The target is the amidotransferase component of para-aminobenzoate synthase from Bacillota: MHKLIGITADVFFTPSSVINENHADFVPRDAVNAVLATGGIPVSLPHLPADQVDGLLSRLDGIIFTGGPDIDPTLFGEDPVPALGLTYRPRDLFEVALAQHAVAQHIPILGICRGMQIINVALGGTLYQDLATQYPSDYRIQHHQHAPGNLPTHHVTVSPSALQRAVGAHPFVNSRHHQAIKTPAPGVRVVARANDGVIEGIETPNVNVQGVQWHPENMWAEDPRQRALFQAFVDRLK

The starting binder is a nanobody: QVQLVESGGGLVQAGGSLRLSCAASGSISNIFLRGWYRQAPGKQRELVAAILLTGTINYADSVKGRFTLSRDNAKNTVYLQMNSLKPEDTAVYYCNVRAERGYWGQGTQVTVSS

Predicted structure:
Amino acid sequence: MHKLIGITADVFFTPSSVINENHADFVPRDAVNAVLATGGIPVSLPHLPADQVDGLLSRLDGIIFTGGPDIDPTLFGEDPVPALGLTYRPRDLFEVALAQHAVAQHIPILGICRGMQIINVALGGTLYQDLATQYPSDYRIQHHQHAPGNLPTHHVTVSPSALQRAVGAHPFVNSRHHQAIKTPAPGVRVVARANDGVIEGIETPNVNVQGVQWHPENMWAEDPRQRALFQAFVDRLK
Amino acid sequence: QVQLVESGGGLVQAGGSLRLSCAASGSISNIFLRGWYRQAPGKQRELVAAILLTGTINYADSVKGRFTLSRDNAKNTVYLQMNSLKPEDTAVYYCNVRAERGYWGQGTQVTVSS
């Protein structure tokens, strides 16, 4: 049976010499290829109004929430801090609705980087808007790395969980974020942390929700544990 | 401007009950989350319970089975019934409403004596 896996789109606003659009939704190629490599059928999910979400979900077996711009902190009642980057509220509101309705319908979801963060917000959690200025620790790791996207740069400790069974207890992972989970949503377990304590992974006990702060889609081609993360997700679909 | 008004806090003996309420002073469109958070001295604010747009209610593990979240949409009010209270439940409790922006109440103190 072919499993239909939605991949949430990112947005860009810059036309090029061959693209006449100045506003378009797109999905990352590495996420598409991760779904294909694990036996799923990828489908791009453009940003829809919230009232269209149930019609969409009736056709999907699972959903991957991808990375992208910063999440709008006014959604969880905070004023933007000076270090906040680009936000795009239509995507935030679509993905909030998508996450809530998928959870209510027991459709498995996987959050990657920003995708983990928006799922946390949708379920009631909050974020650090900027780790460099807000994270309360004397020991800090650079989480917005300048290294190539496929290069792992820091360790994560993963506690016993479905995530650990896929990626092991001490994976070495890439990192491209400056926002992070501050308050986890209720019912969501923190299952991975970086050496500075920053939350790097979450899941629910039934694994209907799982998320990671790194970018496994940029590493899976050369790292069998990152491939196993996507395979375990596809294997959970009905 | 919309303000959230919490009420129902106070001092209670361990094993007792309190009912918190949170009412909005005006209309808020497109609410996707209503919830209660708490913050004990020296600790970070944590979510206690939330009701989602779908009607799903999530509870923190520490309160599951003891606290019940409910709502009255006609009165634009959310309630937190807190039973079997423990000293560890002592905190300032904050109402949060999330829509196109989020709103926080000023908080109400709950103190549980041993």
């Amino acid at each position: 049976m072919h499993k239909l896996i939605g991949i949430t789109a990112d947005v860009f606003f810059t036309p090029s010499s061959v693209i006449n659009e100045n506003h378009a939704d797109f999905v990352p190629r590495d996420a598409v290829n991760a779904v294909l490599a694990t036996g799923g059928i990828p489908v791009s999910l453009p940003h829809l109004p919230a009232d269209q979400v149930d019609g969409l979900l009736s056709r999907l077996d699972g959903i991957i929430f991808t990375g992208g711009p910063d999440i709008d902190p006014t959604l969880f009642g905070e004023d933007p801090v000076p270090a906040l980057g680009l936000t795009y509220r239509p995507r935030d509101l679509f993905e909030v609705a998508l996450a809530q309705h998928a959870v209510a319908q027991h459709i498995p979801i996987l959050g990657i980087c920003r995708g983990m963060q928006i799922i946390n917000v949708a379920l009631g959690g909050t974020l650090y808007q900027d780790l460099a200025t807000q994270y309360p620790s004397d020991y800090r790791i650079q989480h917005h790395q300048h290294a190539p996207g496929n290069l792992p740069t820091h360790h994560v400790t993963v506690s016993p969980s479905a995530l650990q069974r896929a990626v092991g207890a001490h994976p070495f992972v890439n990192s491209r974020h400056h926002q992070a989970i501050k308050t986890p949503a209720p019912g969501v377990r923190v299952v991975a942390r970086a050496n500075d304590g920053v939350i790097e992974g979450i899941e629910t006990p039934n694994v209907n929700v799982q998320g990671v702060q790194w970018h496994p889609e940029n590493m899976w081609a050369e790292d069998p544990r990152q491939r196993a993360l996507f395979q375990a997700f596809v294997d959970r679909l009905k | 401007q919309v303000q959230l008004v919490e009420s129902g806090g106070g001092l209670v003996q361990a094993g007792g009950s309190l009912r918190l309420s949170c009412a909005a002073s005006g209309s808020i469109s497109n609410i996707f989350l209503r919830g209660w958070y708490r913050q004990a001295p020296g600790k970070q604010r944590e979510l206690v319970a939330a009701i989602l747009l779908t009607g799903t209610i999530n509870y923190a593990d520490s309160v599951k089975g003891r606290f019940t979240l409910s709502r009255d949409n006609a009165k634009n009010t959310v309630y937190l019934q807190m039973n079997s209270l423990k000293p560890e439940d002592t905190a300032v409790y904050y109402c949060n409403v999330r829509a196109e922006r989020g709103y926080w109440g000023q908080g109400t103190q709950v103190t549980v004596s041993s």

Numbering is sequential along each chain, without an antibody scheme. The site has a helical face bearing target Val96, Gln100, His101 and Ala104, a stretch of accessible backbone from Val121 to Gly125, and flanking patches at Thr74 to Gly77 and Pro186. The nanobody lays CDR1 and CDR2 against the helical face, while CDR3 and the framework cover most of the rest. All structures and binding effects here come from computation, not experiment. Each step edits the best design so far, called the parent.

## Step 1: F32M

Binder Phe32, in CDR1, rests on target Val96 and Gln100 and hydrogen-bonds to the latter through its backbone. With methionine, predicted affinity falls, and the parent stays. The backbone bond and Val96 contact survive, and binder Leu33 settles against target Leu123, but packing against Gln100 is lost. A flexible chain probably covers this surface less well than a ring.

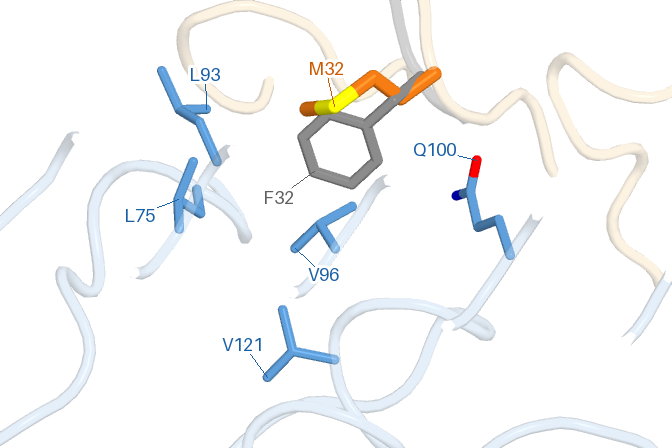
F32M, with the old side chain gray, the new one orange, and target Leu75, Leu93, Val96, Gln100 and Val121 blue. These views use one predicted model apiece and draw its polar contacts as dashes; some don't hold up in repeat predictions, and the text doesn't count them.

## Step 2: E100D

In CDR3, binder Glu100 lies against target Leu93, and its backbone bonds to target Arg89. Shortening it to aspartate leaves predicted affinity about level, and the edit is not kept. The bond persists while the Leu93 contact disappears, suggesting that this packing contributes little.

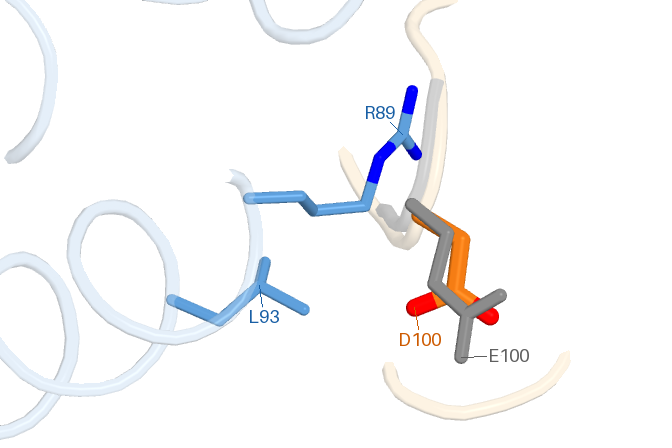
E100D beside target Arg89 and Leu93.

## Step 3: F32T/A99I

Threonine replaces the ring lying on target Val96 and Gln100, and isoleucine replaces CDR3 Ala99, which grazes target Leu75 and Leu93. The predicted effect is strongly negative, and both are dropped. No reliable pose emerges, so lost ring packing and crowding at binder position 99 remain only possibilities.

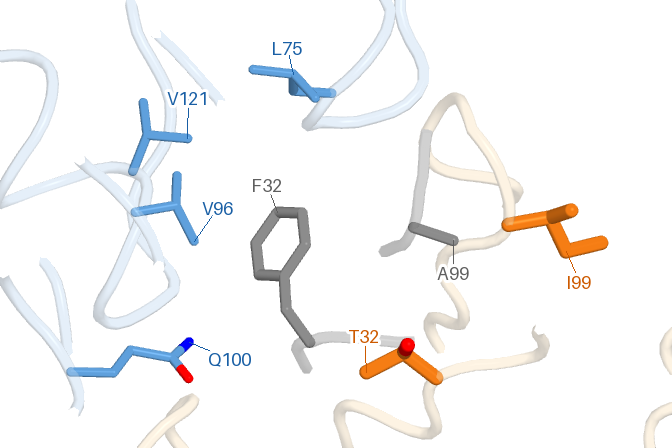
F32T/A99I laid onto the parent's pose, with target Leu75, Val96, Gln100 and Val121.

## Step 4: F32L/A99V/Y103P

The same two binder positions become leucine and valine, while CDR3 Tyr103, which has no lasting target contact, becomes proline. Predicted affinity falls steeply, so the parent stands. The variant cannot be placed with confidence. Proline may distort the base of CDR3, though the missing ring at position 32 is also a suspect.

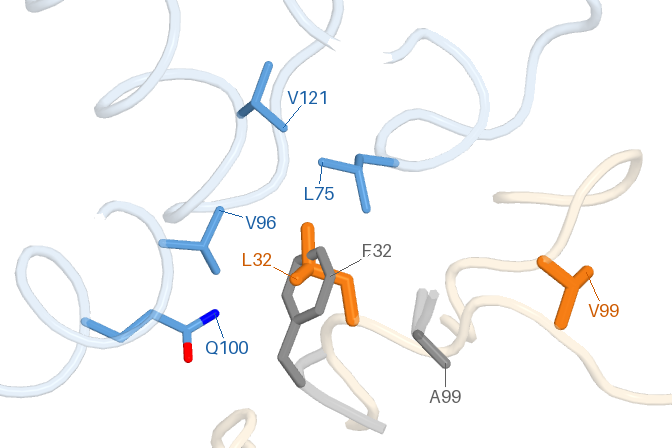
F32L and A99V near target Leu75, Val96, Gln100 and Val121.

## Step 5: T56Y/R101W

Aromatics replace two marginal binder residues: CDR2 Thr56, which brushes target Ala104, and CDR3 Arg101, which skims target Thr74 and Leu75. The predicted effect is roughly neutral, and neither is retained. Tyr56 reaches target Val103, and Trp101 covers target Thr74, Gly77 and Glu78. Binder Leu33 and Glu100 also gain contacts, while binder Thr54 leaves target Gln100. Extra contact at the rim apparently need not pay.

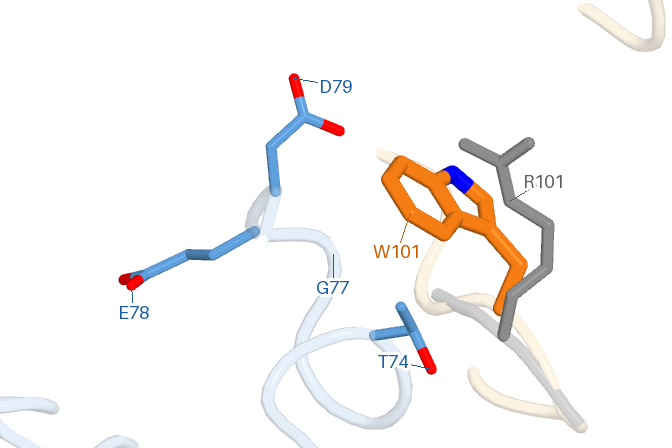
R101W with target Thr74, Gly77, Glu78 and Asp79.

## Step 6: N58P/Y103M

Binder Asn58, at the end of CDR2, sits against target Pro186, whereas binder Tyr103 has no regular partner. Replacing them with proline and methionine makes predicted affinity fall sharply, and the pair is discarded. There is no dependable pose to inspect. Proline lacks a backbone NH and could disturb the strand here, but its share is not isolated.

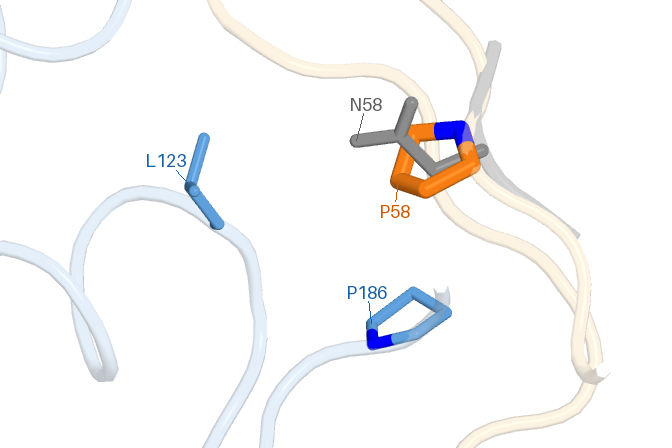
N58P superimposed on the parent's pose, near target Leu123 and Pro186.

## Step 7: L33S/T54L/Y103R

CDR1 Leu33 lightly touches target Val121 to Gly124, and CDR2 Thr54 nestles among target Gln100, His101 and Ala104. Both change, along with the unengaged binder Tyr103. The predicted effect is large and negative, leaving the parent in place. With the binding mode uncertain, one guess is that leucine overfills the threonine's niche while serine removes hydrophobic support from CDR1.

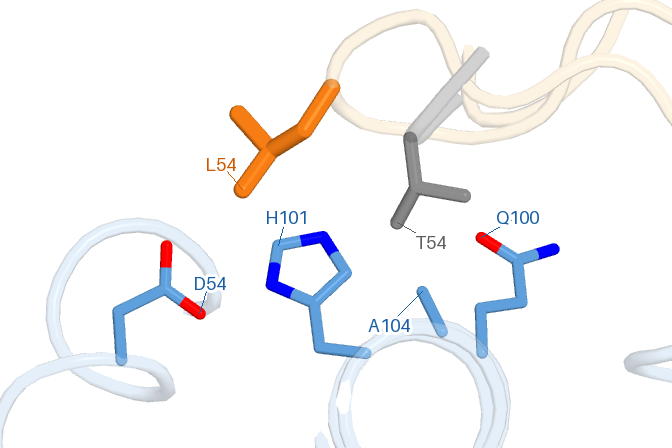
T54L among target Asp54, Gln100, His101 and Ala104.

## Step 8: T54R/G102A

Binder Thr54, on the target helix, now becomes arginine. CDR3 Gly102, which shares a backbone-to-backbone hydrogen bond with target Thr74, becomes alanine. Predicted affinity falls a long way, and neither edit is kept. No convincing complex forms in the model. Arginine may be too bulky, or CDR3 may need a backbone shape that favors glycine.

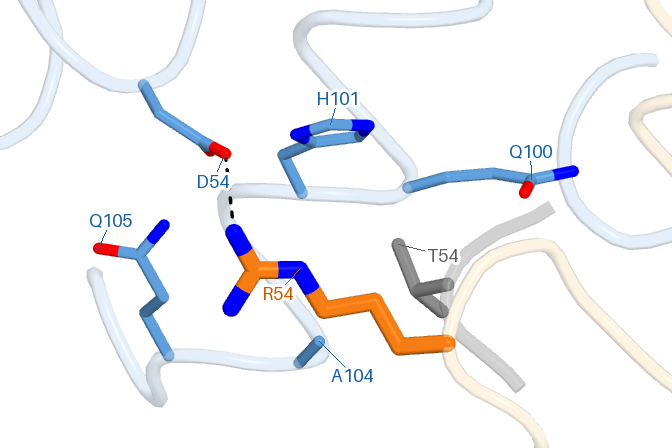
T54R with target Asp54, Gln100, His101, Ala104 and Gln105.

## Step 9: L33A/L53I

Alanine trims binder Leu33, at the edge of target Val121 to Gly124, and isoleucine replaces CDR2 Leu53, whose backbone bonds to target Gln100. Together they have a strongly negative predicted effect and are set aside. The pose is unresolved. A cavity under CDR1 or branching close to the CDR2 backbone could each be responsible.

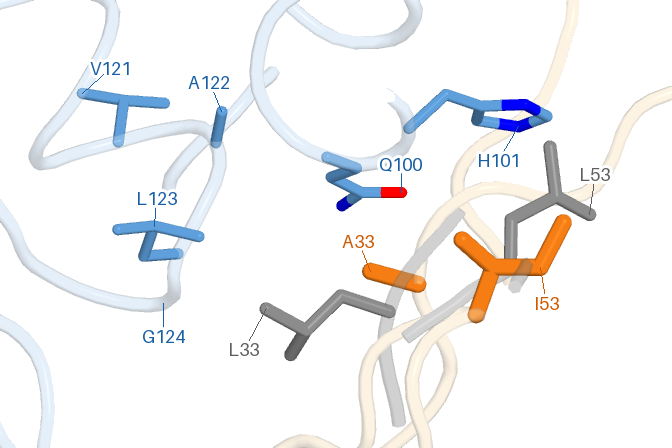
L53I and L33A beside target Gln100, His101 and Val121 to Gly124.

## Step 10: L53S

Binder Leu53, which engages target Gln100 only through its backbone, changes alone to serine. Predicted affinity rises, and this variant becomes the parent. The hydrogen bond to Gln100 now comes from the side chain. A small hydroxyl probably suits the glutamine's polar amide better than a hydrophobic group with nothing to pack against.

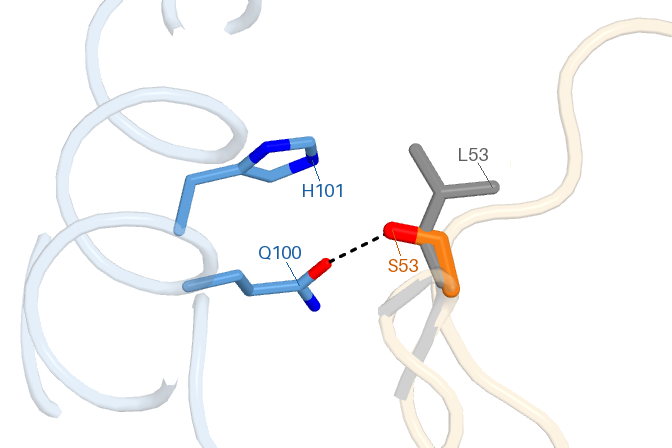
L53S next to target Gln100 and His101.

## Step 11: R101E

This edit reverses the charge of binder Arg101, in glancing contact with target Thr74 and Leu75. The predicted effect is negative, so arginine stays. Glu101 only brushes Thr74, although binder Ser53 gains a backbone bond to target Gln100 and binder Glu100 packs against target Arg89. These contacts do not explain the decline; repulsion from nearby target Glu78 might.

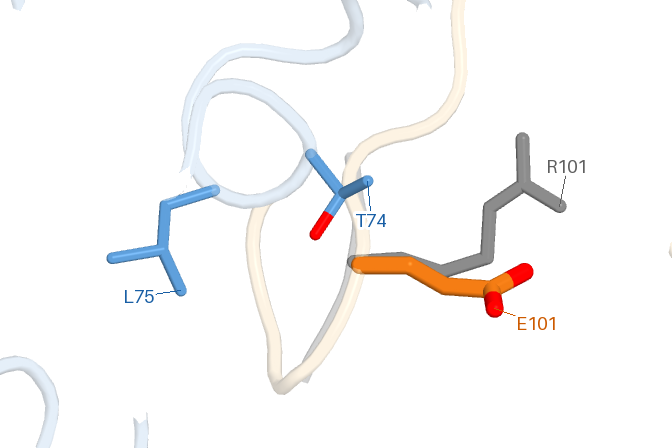
R101E near target Thr74 and Leu75.

## Step 12: F32L/S53T/T56S

Three binder residues along the helical face change: Phe32 on target Val96 and Gln100, Ser53 bonded to that same glutamine, and Thr56 just reaching target Ala104. Predicted affinity falls heavily, and the parent is unchanged. No trustworthy pose shows why, though the result fits the earlier losses whenever position 32 gives up its ring.

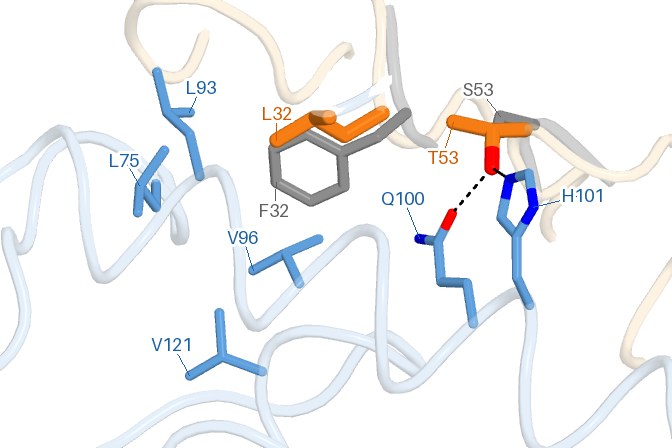
F32L and S53T with target Leu75, Leu93, Val96, Gln100, His101 and Val121.

## Step 13: L52Y/T56I

In CDR2, Leu52 bridges target Gln100 and Leu123, and Thr56 hardly meets target Ala104. With tyrosine and isoleucine in their places, the predicted effect is positive, and both carry forward. Tyr52 preserves the packing and adds a hydrogen bond to the Leu123 backbone, while Ile56 rests against Ala104. Binder Ser53 also gains a backbone bond to target Gln100. Either edit, or both, may seat the loop more snugly.

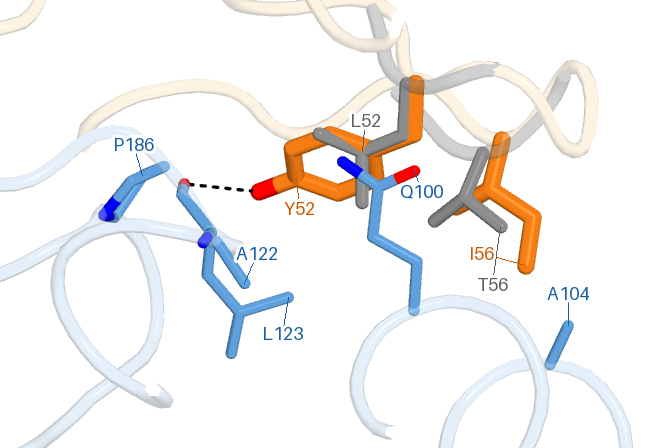
L52Y/T56I with target Gln100, Ala104, Ala122, Leu123 and Pro186.

## Step 14: L33Q/R98K

CDR3 Arg98 lies against target Phe76 and Gly124 and bonds to the backbone of target Val121, Gly124 and Gly125. It becomes lysine, while binder Leu33, grazing target Gln100 and Ala122 to Gly124, becomes glutamine. A large fall in predicted affinity rules the pair out, and the pose becomes unreliable. Lysine probably cannot reproduce arginine's fan of hydrogen bonds, but every variant that replaces Leu33 has also fared badly.

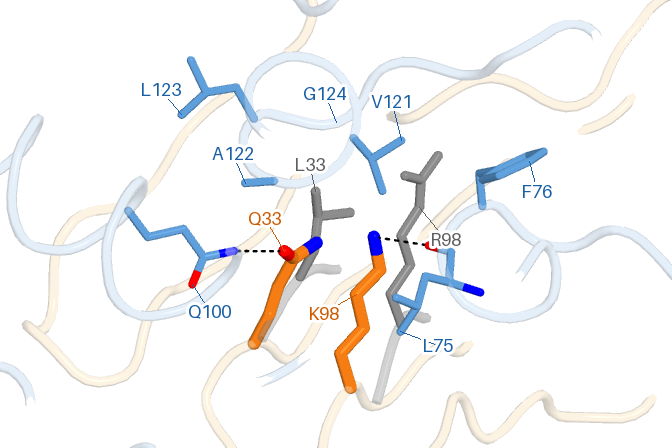
R98K and L33Q with target Leu75, Phe76, Gln100 and Val121 to Gly124.

## Step 15: F32W/R34M/Y103F

Binder Phe32, on target Val96 and Gln100, becomes tryptophan. CDR1 Arg34 and CDR3 Tyr103, neither in steady contact, become methionine and phenylalanine. Predicted affinity rises, and all three enter the parent. Trp32 spans target Leu75, Val96 and Ala122, holding Gln100 only by the backbone bond. Met34 stays unengaged, Phe103 skims target Gly77, and binder Glu100 leaves target Leu93. The larger ring's hydrophobic reach is a plausible cause, though no variant isolates it.

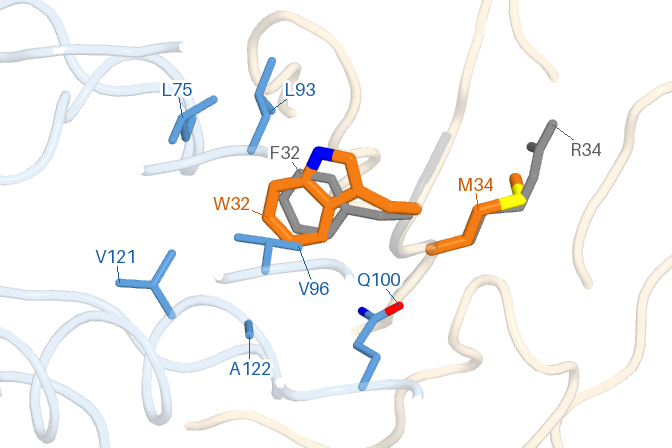
F32W and R34M with target Leu75, Leu93, Val96, Gln100, Val121 and Ala122.

## Step 16: Y52S

Binder Tyr52 packs between target Gln100 and Leu123 and bonds to the Leu123 backbone. Serine here has a strongly negative predicted effect, so tyrosine remains. Ser52 still touches Gln100 but loses Leu123 entirely, and binder Ser53 loses its backbone bond to Gln100. Binder Leu33 gains packing against target Leu123 and Gly124 without compensating. The ring seems both to fill the space and to carry the hydroxyl to its partner.

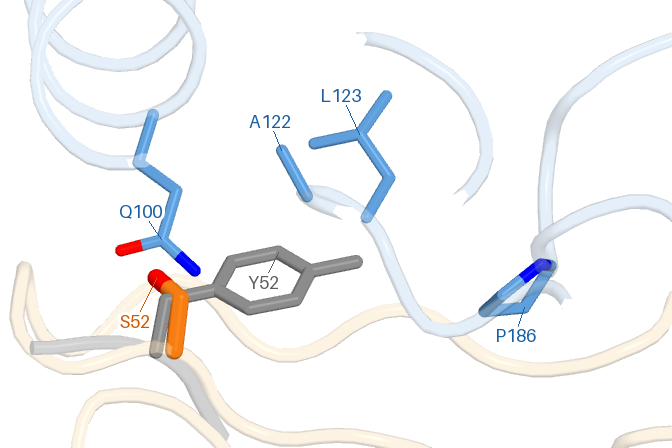
Y52S beside target Gln100, Ala122, Leu123 and Pro186.

## What this target wants

The best design comes from step 15 and carries F32W/R34M/L52Y/L53S/T56I/Y103F. Its interface is confidently modelled, and its predicted affinity is far above that of the start.

Its sequence is: QVQLVESGGGLVQAGGSLRLSCAASGSISNIWLMGWYRQAPGKQRELVAAIYSTGIINYADSVKGRFTLSRDNAKNTVYLQMNSLKPEDTAVYYCNVRAERGFWGQGTQVTVSS

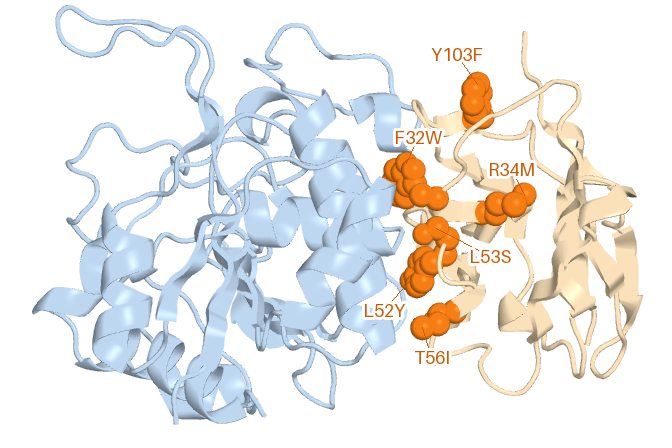
The final complex, with the target pale blue, the binder pale orange and side chains that differ from the start as orange spheres.

The predictions favor a binder that surrounds target Gln100 and hydrogen-bonds to the target backbone from Val121 to Gly125. At binder position 32 they favor a large aromatic, with tryptophan reaching target Leu75, Val96 and Ala122. In CDR2 they favor tyrosine at 52 for packing and bonding to target Leu123, a small hydroxyl at 53 for target Gln100, and probably a compact threonine at 54 and a hydrophobic residue at 56 against target Ala104.

Several binder contacts persist from the start and look worth preserving. Arg98 and framework Tyr37 bond to the backbone around target Gly124, Gly102 and Trp104 to that of target Thr74 and Phe76, and Gln44 to target Tyr128. Binder Leu47 and Asn58 cover target Pro186.

Single edits argue against methionine at binder position 32, serine at 52 and glutamate at 101. Replacing binder Leu33 or Arg98, enlarging positions 54, 99 or 102, and placing proline at 58 or 103 also look risky, though these appear only in combinations. Aromatics added together at 56 and 101 make more contact without raising predicted affinity.